The target is a TetR family transcriptional regulator from Actinomycetes.

Target sequence: MPDVTEPADRLLDCVLDLLVAEGYEGISIRRVATAAGVSIGAVQHHFATKDALLAAAMDRVSQQFQERLERRIAPGAGPGEWLRAVGDELVSTGEERRPASVIWLVRMARAAVHEPTAEVHRREWQQVEDLLAQLVAAARPDLAEEAVRDEATVLLALLDGLAGAVAVEPGRVPAERAEALVARHLDALLDPTRPPA

Starting nanobody, numbered sequentially along the chain: QVQLQESGGGSVQAGGSLTLSCAASGYIPRLSRMGWFRQAPGKENEGVAAILLADGIPTYADSVKGRFTISRDNAKDTVYLRMNSLKPEDTAIYYCASQNVFNVNREDSLYWGQGTQVTVSS

Predicted starting complex, target first:
Amino acid sequence: MPDVTEPADRLLDCVLDLLVAEGYEGISIRRVATAAGVSIGAVQHHFATKDALLAAAMDRVSQQFQERLERRIAPGAGPGEWLRAVGDELVSTGEERRPASVIWLVRMARAAVHEPTAEVHRREWQQVEDLLAQLVAAARPDLAEEAVRDEATVLLALLDGLAGAVAVEPGRVPAERAEALVARHLDALLDPTRPPA
Amino acid sequence: QVQLQESGGGSVQAGGSLTLSCAASGYIPRLSRMGWFRQAPGKENEGVAAILLADGIPTYADSVKGRFTISRDNAKDTVYLRMNSLKPEDTAIYYCASQNVFNVNREDSLYWGQGTQVTVSS
């Protein structure tokens, strides 16, 4: 028997599929309704605008990312192990994870010209950078606070850039190469004999 | 719909100890910070201690460092605040809170408890 929340999840899955296949131009209330097998009014009840559809898609991607991390968490994992897990999941490698990178890129492009979307992105990425900084500080307690913040900012920029490159330029930066570059960067960051960059 | 329930508050003499617990009614994502705030009479809310559930690494307000210890039991979705060497200045209502690192813009990413009174007499 379907759950009361199942239609909302199905709507979001359809939004994700349309965004990945056709980008921002490919989504509309009507197209989502058709893909999900519901009335236009049912979609409009939940999502009044195209921007609301995009926001919901990004929220769903974030939720899926968190669910994947929760499944791979080992009891007693240290901060270095956590940094590697977060880095791997944020790079969004492989066909299964490509939708996350595509949807994030669509939101970034929208954020460049739409202030409410930009505000959401800034709050979310501040929290991600703060998490990375906390994990770096725990893994490298020898580093000063400023150096920890710098390493977190550089790491997040690296992850963002590689996720985008895999999504748009897979010939130049295939997923396997992006994964190796993240691993190499983290090997250097987590080596306690290495000075900060 | 997750609710946080504090317990362990009460009255104690200065120098004494108390342990607060905060149990969640359901699953808390491990990339969440759980912790304690307190509000003394006539004062603003003050962060006391927090722990990232994922790595178990705590942070503390300067006023409680060395005296308070926060810990977690992820199997029970519960965090504990062990308060030693209590001072009258620690008298406050202590609130448990949890915030998911991701989805910070969503209403369901932040949870608060009801508060528990800690009173430290001279």
């Amino acid at each position: 028997m379907p759950d009361v929340t199942e239609p909302a999840d199905r709507l979001l899955d359809c939004v994700l599929d349309l965004l990945v296949a056709e980008g921002y131009e490919g989504i509309s209330i009507r197209r989502v309704a058709t893909a999900a097998g519901v009335s236009i009014g049912a979609v409009q009840h939940h999502f009044a605008t195209k921007d609301a559809l995009l926001a919901a898609a990004m929220d769903r991607v974030s939720q899926q990312f968190q669910e994947r991390l929760e499944r791979r968490i080992a009891p007693g994992a240290g901060p270095g192990e956590w940094l590697r897990a977060v880095g791997d999941e944020l790079v969004s490698t492989g066909e299964e994870r490509r939708p996350a990178s595509v949807i994030w890129l669509v939101r970034m492009a929208r954020a460049a010209v739409h202030e409410p979307t930009a505000e959401v992105h800034r709050r979310e990425w501040q929290q991600v950078e703060d998490l990375l900084a906390q994990l770096v500080a725990a893994a490298r307690p020898d580093l000063a606070e400023e150096a920890v913040r710098d390493e977190a900012t550089v790491l997040l920029a690296l992850l963002d850039g590689l996720a985008g490159a895999v999504a748009v330029e897979p010939g130049r930066v295939p997923a396997e190469r992006a994964e190796a570059l993240v691993a190499r960067h983290l090997d250097a960051l987590l080596d306690p004999t290495r000075p900060p960059a | 719909q997750v609710q946080l329930q504090e317990s362990g508050g009460g009255s104690v003499q200065a120098g004494g100890s108390l342990t607060l617990s905060c149990a969640a009614s359901g699953y808390i994502p491990r990339l969440s910070r759980m912790g304690w705030f307190r509000q003394a009479p006539g004062k603003e809310n003050e962060g006391v201690a927090a722990i990232l559930l994922a790595d178990g690494i705590p942070t503390y307000a300067d006023s409680v460092k060395g005296r308070f210890t926060i810990s977690r039991d992820n199997a029970k979705d519960t965090v504990y605040l062990r308060m030693n060497s209590l001072k009258p200045e620690d008298t406050a209502i202590y609130y448990c809170a949890s915030q998911n690192v991701f989805n910070v813009n969503r209403e369901d990413s932040l949870y608060w408890g009801q508060g528990t009174q800690v009173t430290v007499s001279s």

The structures and binding effects described here, however plausible, are predictions rather than measurements.

In the first trial, R30Y appeared highly detrimental to predicted binding. The binder's R30, in CDR1, had rested against target E70 and hydrogen-bonded to it through its backbone. With tyrosine there, the complex could not be placed reliably, suggesting that this acidic spot suits a flexible, positive side chain.

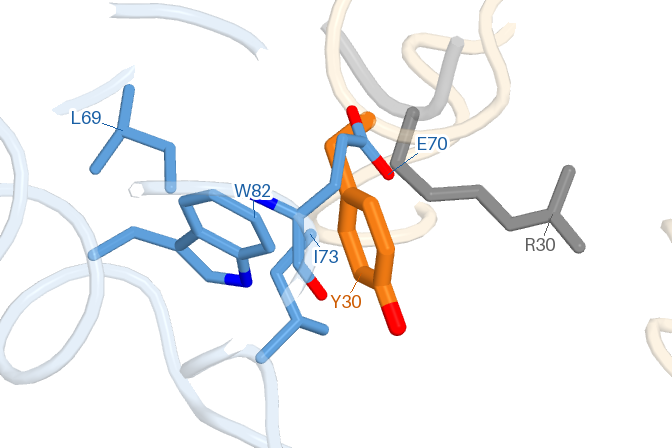
R30Y overlaid on the earlier pose near target L69, E70, I73 and W82, with the old side chain gray, the new one orange and target residues blue. Only one of the repeated predictions is pictured each time, with dashes for its possible hydrogen bonds; a bond that most other predictions lack is treated as absent in the text.

The M34R+N103R+V104I variant was predicted to associate more readily than the starting design, and became the current lead. In CDR3, N103 had only grazed the target, whereas R103 lay against target D59 and Q63 and formed a salt bridge with D59. Binder I104 kept valine's contacts, and position 34 stayed off the interface. Binder R30 also gained a salt bridge to target E70. The new charge pairs plausibly helped, though no mutation was tested alone.

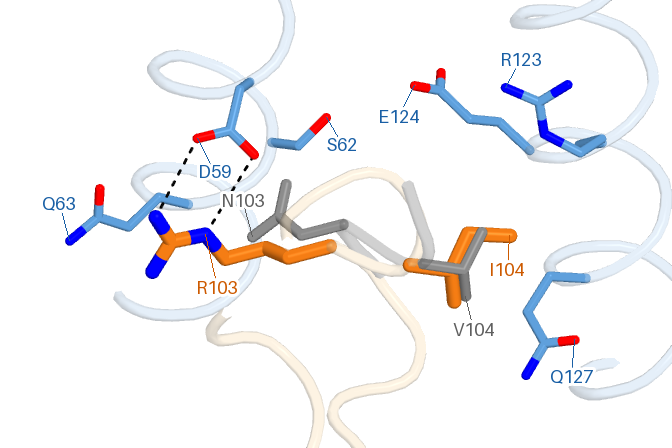
V104I and N103R beside target D59, Q63, R123, E124 and Q127.

Next came Y27Q+N105K+R106Y, which hurt predicted binding. Binder Y27 lost its hydrogen bond to target E70, N105 its bonds to target R123 and E124, and R106 its salt bridge to target D59. The replacements made almost no contact, so the lost polar pairings probably explain the drop.

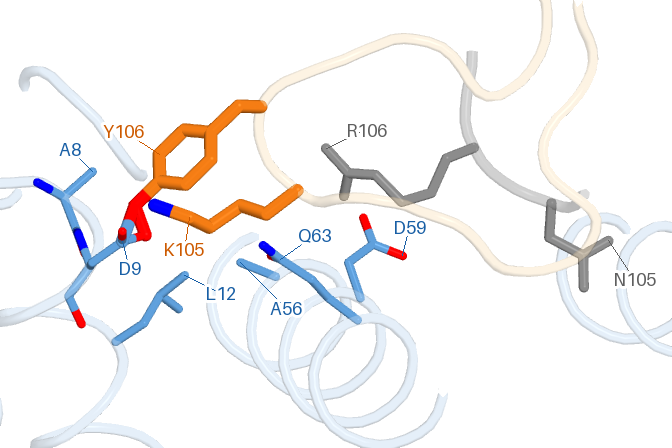
N105K and R106Y near target A56, D59 and Q63, with the old binder overlaid on the new pose.

Predicted binding after A54G+F102Y+N105D was much weaker, with no dependable pose. Binder A54 had touched target W82, F102 had nestled among target F65, Q66, V128 and L131, and N105 had bonded to target R123 and E124. Removing a methyl group or pushing a hydroxyl into a greasy patch could be costly, but the effects could not be separated.

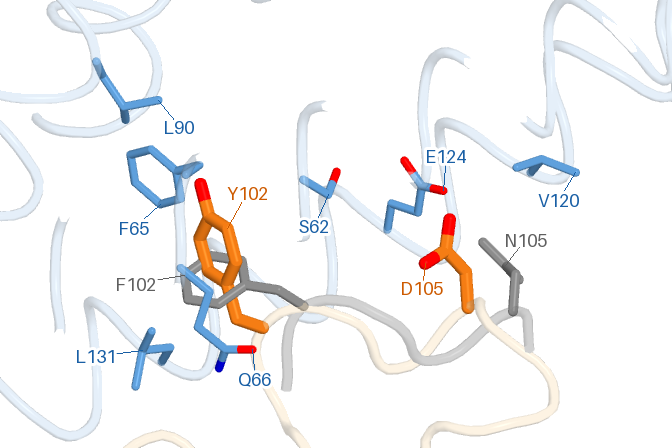
F102Y and N105D overlaid on the earlier pose near target F65, V120, E124 and L131.

When S32A was modeled, the complex was destabilized. Neither serine nor alanine steadily touched the target, but binder Y27 lost its hydrogen bond to target E70, and binder L31 lost its backbone bond to target Q66 while picking up L69. The serine may help hold CDR1 in shape.

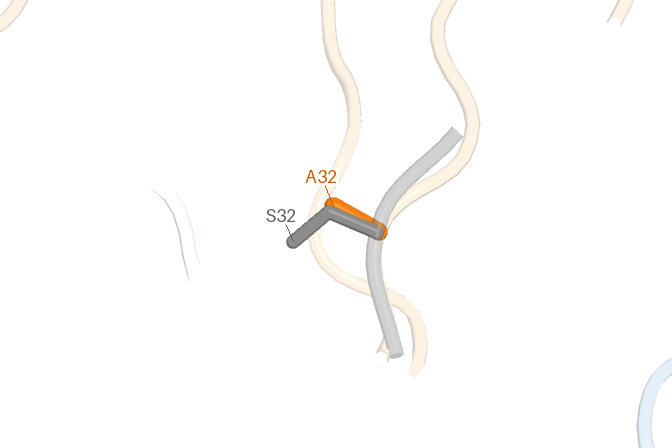
S32A, with no target residue close enough to draw.

Predicted binding after Y27F was worse than that of the current lead, and the pose became uncertain. Phenylalanine keeps the ring but lacks the hydroxyl, which points to the binder's hydrogen bond with target E70 as the useful feature.

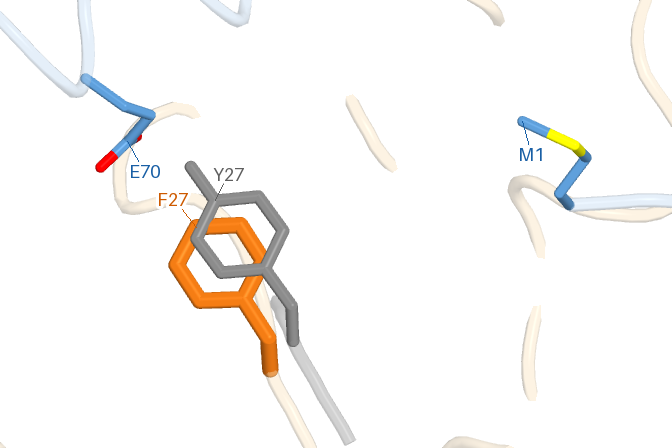
Y27F near target M1 and E70.

L110R appeared beneficial to predicted binding and was carried forward. This CDR3 position made no lasting target contact with either side chain. Elsewhere, binder L31 regained contact with target L69, and binder P29 left target E70. These small shifts do not explain the gain.

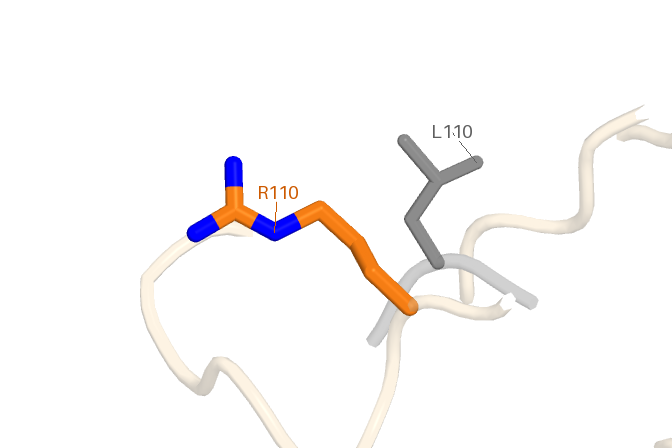
L110R, with no target residue close enough to draw.

The D55G+F102L+N105D variant was predicted to associate more readily than the current lead, and replaced it. In CDR2, G55 gave up aspartate's hydrogen bond to target Q134, while nearby I57 reached target L135. Binder L102 retained target F65 and Q66 but lost L69, V128 and L131. Binder D105 traded its hydrogen bonds for a salt bridge with target R123, despite sitting near the negative E124. That bridge may have offset the lost packing, and N105D alone now seemed an unlikely cause of the earlier A54G+F102Y+N105D result.

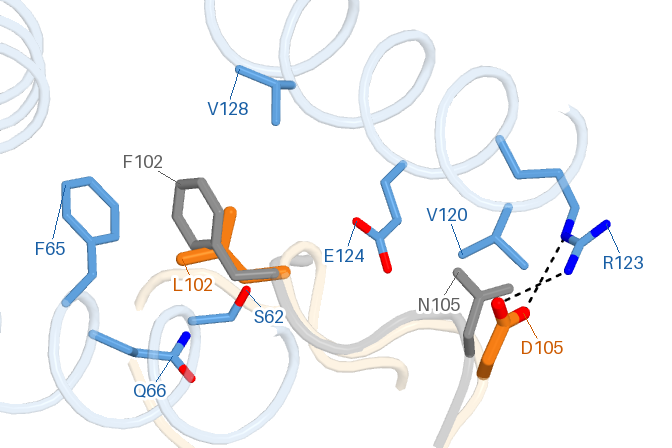
F102L and N105D beside target F65, Q66, R123, E124 and V128.

The next trial, R30T+A54R+I57R, badly hurt predicted binding and left no trustworthy pose. By now, binder R30 paired with target E70, bonded to the backbone of E70, I73 and A74, and leaned on W82. Threonine is too short to span that network. Binder A54 and I57 had faced largely nonpolar surfaces, at target W82 and around L135 and A138, which probably suit arginine poorly.

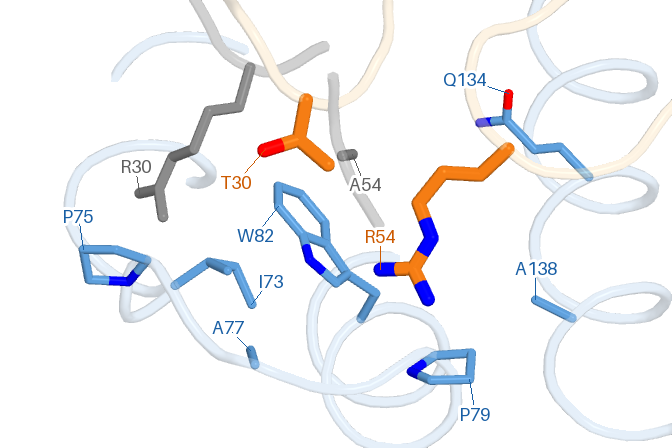
R30T and A54R near target I73, P75, W82, Q134 and A138.

Predicted binding after P29L+L52F+R103T was much weaker. Binder L29 added contact with target E70, F52 moved from target L131 toward L135, and T103 bonded to target Q127 in place of arginine's salt bridge with D59. The whole pose shifted, loosening the hold of binder Y27 and R30 on target E70. The fresh contacts apparently could not make up for the old ones.

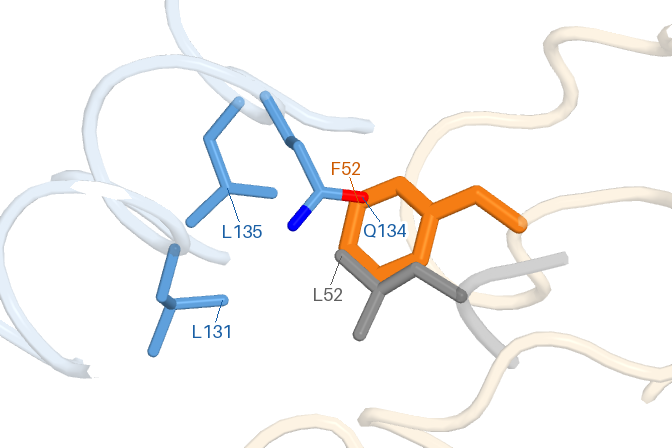
L52F beside target L131, Q134 and L135.

When R30Y+N100F+L102M was modeled, the complex was strongly destabilized and had no clear arrangement. The binder gave up R30's side-chain network and the N100 side chain, at a position that had hydrogen-bonded to target Q66. R30Y had already been very damaging alone, so this said little about the other mutations.

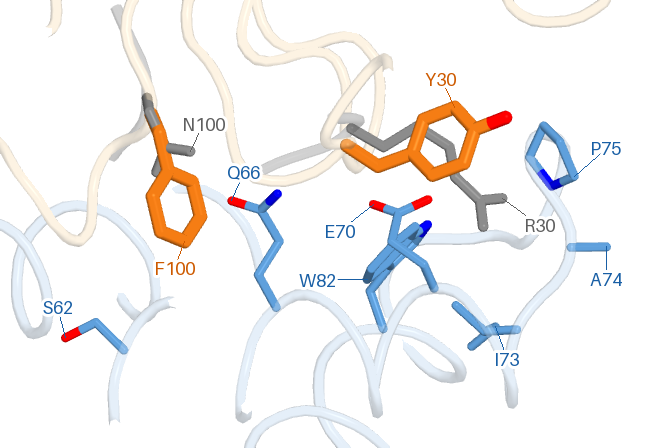
R30Y and N100F near target Q66, E70, I73, A74 and W82.

Predicted binding after R33Q+L52V+L102I fell below that of the current lead. Binder R33 had hydrogen-bonded to target Q127 and Q134, and L52 had covered target L131 and Q134. Their shorter replacements only brushed this helix, and binder Y27 lost its bond to target E70. Binder I102 kept leucine's contacts and added target S62, making lost reach at 33 and 52 the likelier problem.

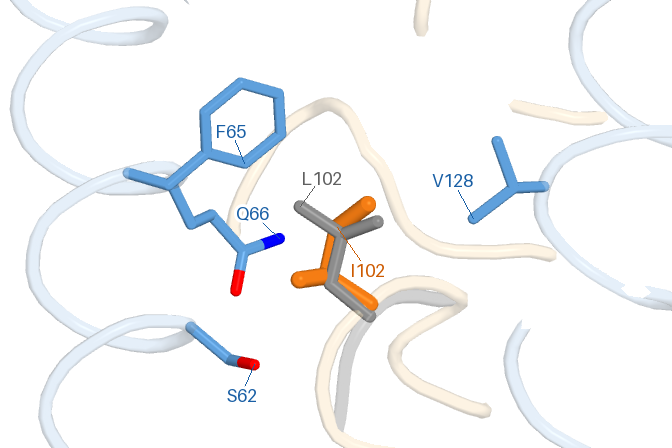
L102I beside target S62, F65, Q66 and V128.

V101I+L102F+D105N appeared inconsequential for predicted binding and was not kept. Binder I101 lost contact with target L131, F102 regained it, and N105 made no steady contact in place of the salt bridge to target R123. Gains and losses may have canceled. With positions 102 and 105 reverted at no net cost, D55G may have contributed to the earlier improvement, though V101I clouds the comparison.

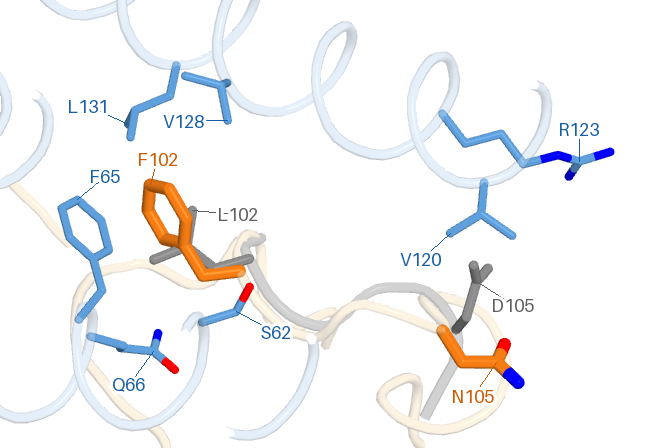
L102F and D105N near target F65, Q66, R123, V128 and L131.

The I57M variant was predicted to associate less readily than the current lead. Binder I57 had fitted against target Q134, L135 and A138, whereas methionine touched A137 and A138. Both side chains are hydrophobic, so isoleucine's compact, branched shape seems to matter here.

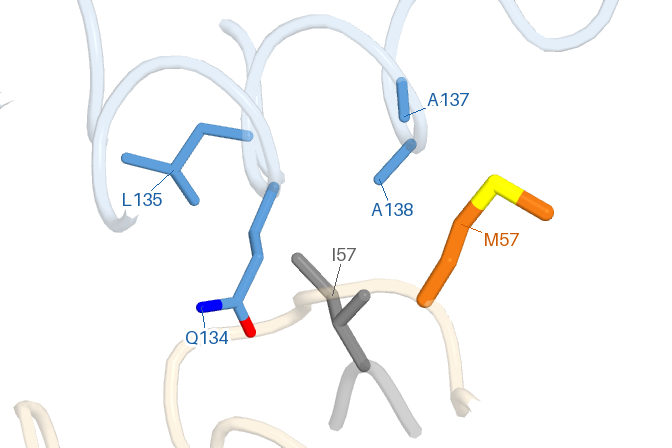
I57M beside target Q134, L135, A137 and A138.

Then came I57N+L102T+R103H, which severely hurt predicted binding and gave no reliable pose. Binder positions 57 and 102 became polar where they had faced target L135 and F65. Histidine, shorter than arginine and mostly neutral, would be a poor partner for target D59. Any of these could have contributed.

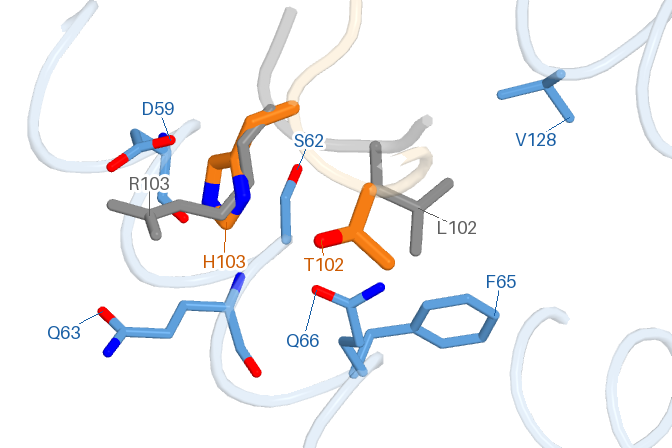
L102T and R103H overlaid on the earlier pose near target D59, Q63, F65 and Q66.

Predicted binding after Y27L+P29Y+L102G was much weaker, again without a settled pose. The binder lost the hydroxyl that bonded to target E70, the rigid proline against target Q66, and the side chain covering target F65. Both CDR1 and CDR3 probably suffered.

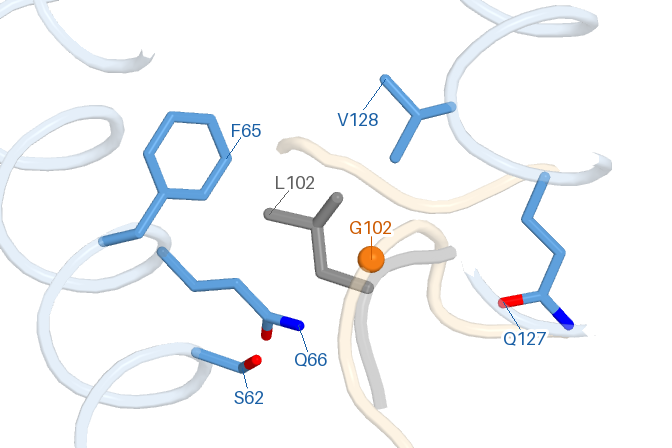
L102G near target S62, F65, Q66, Q127 and V128.

The best design overall carried M34R+D55G+F102L+N103R+V104I+N105D+L110R. It was predicted to bind far better than the starting nanobody, with a confidently modeled interface.

Final sequence: QVQLQESGGGSVQAGGSLTLSCAASGYIPRLSRRGWFRQAPGKENEGVAAILLAGGIPTYADSVKGRFTISRDNAKDTVYLRMNSLKPEDTAIYYCASQNVLRIDREDSRYWGQGTQVTVSS

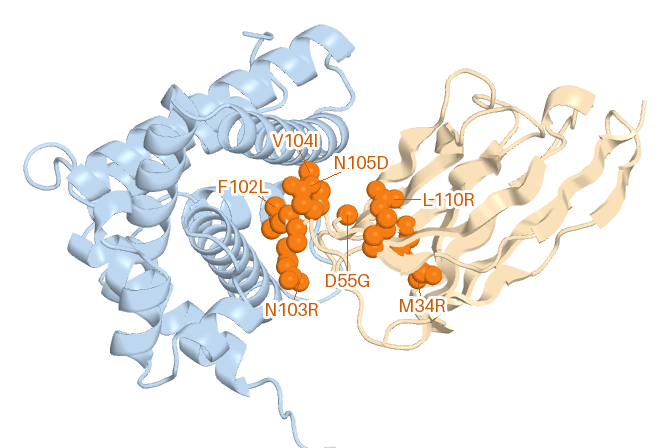
The final complex, with the target pale blue, the binder pale orange and the side chains that differ from the start shown as orange spheres.

For this target, the predictions favor a hydrophobic center surrounded by well-matched polar groups. Single mutations gave the clearest evidence: the binder did best with tyrosine at 27 and arginine at 30 facing target E70, serine at 32 alongside them, and isoleucine at 57 against target L135 and A138.

The other preferences are more tentative. Binder L31, L52, A54 and V101 covered the nonpolar surface around target W82 and L131, while either leucine or phenylalanine at 102 served against target F65. Around them, the predictions favor binder R103 and R106 opposite target D59, with binder R33 and N100 hydrogen-bonding to the target's glutamines. Binder I104 lay along target R123, E124 and Q127, and D105 paired with R123, though asparagine also appeared workable at 105.

The changes to avoid, on these predictions, are those that loosen the hold on target E70, remove positive charge near target D59, shorten side chains reaching target L131 and Q134, or put polar groups at binder positions 57 and 102.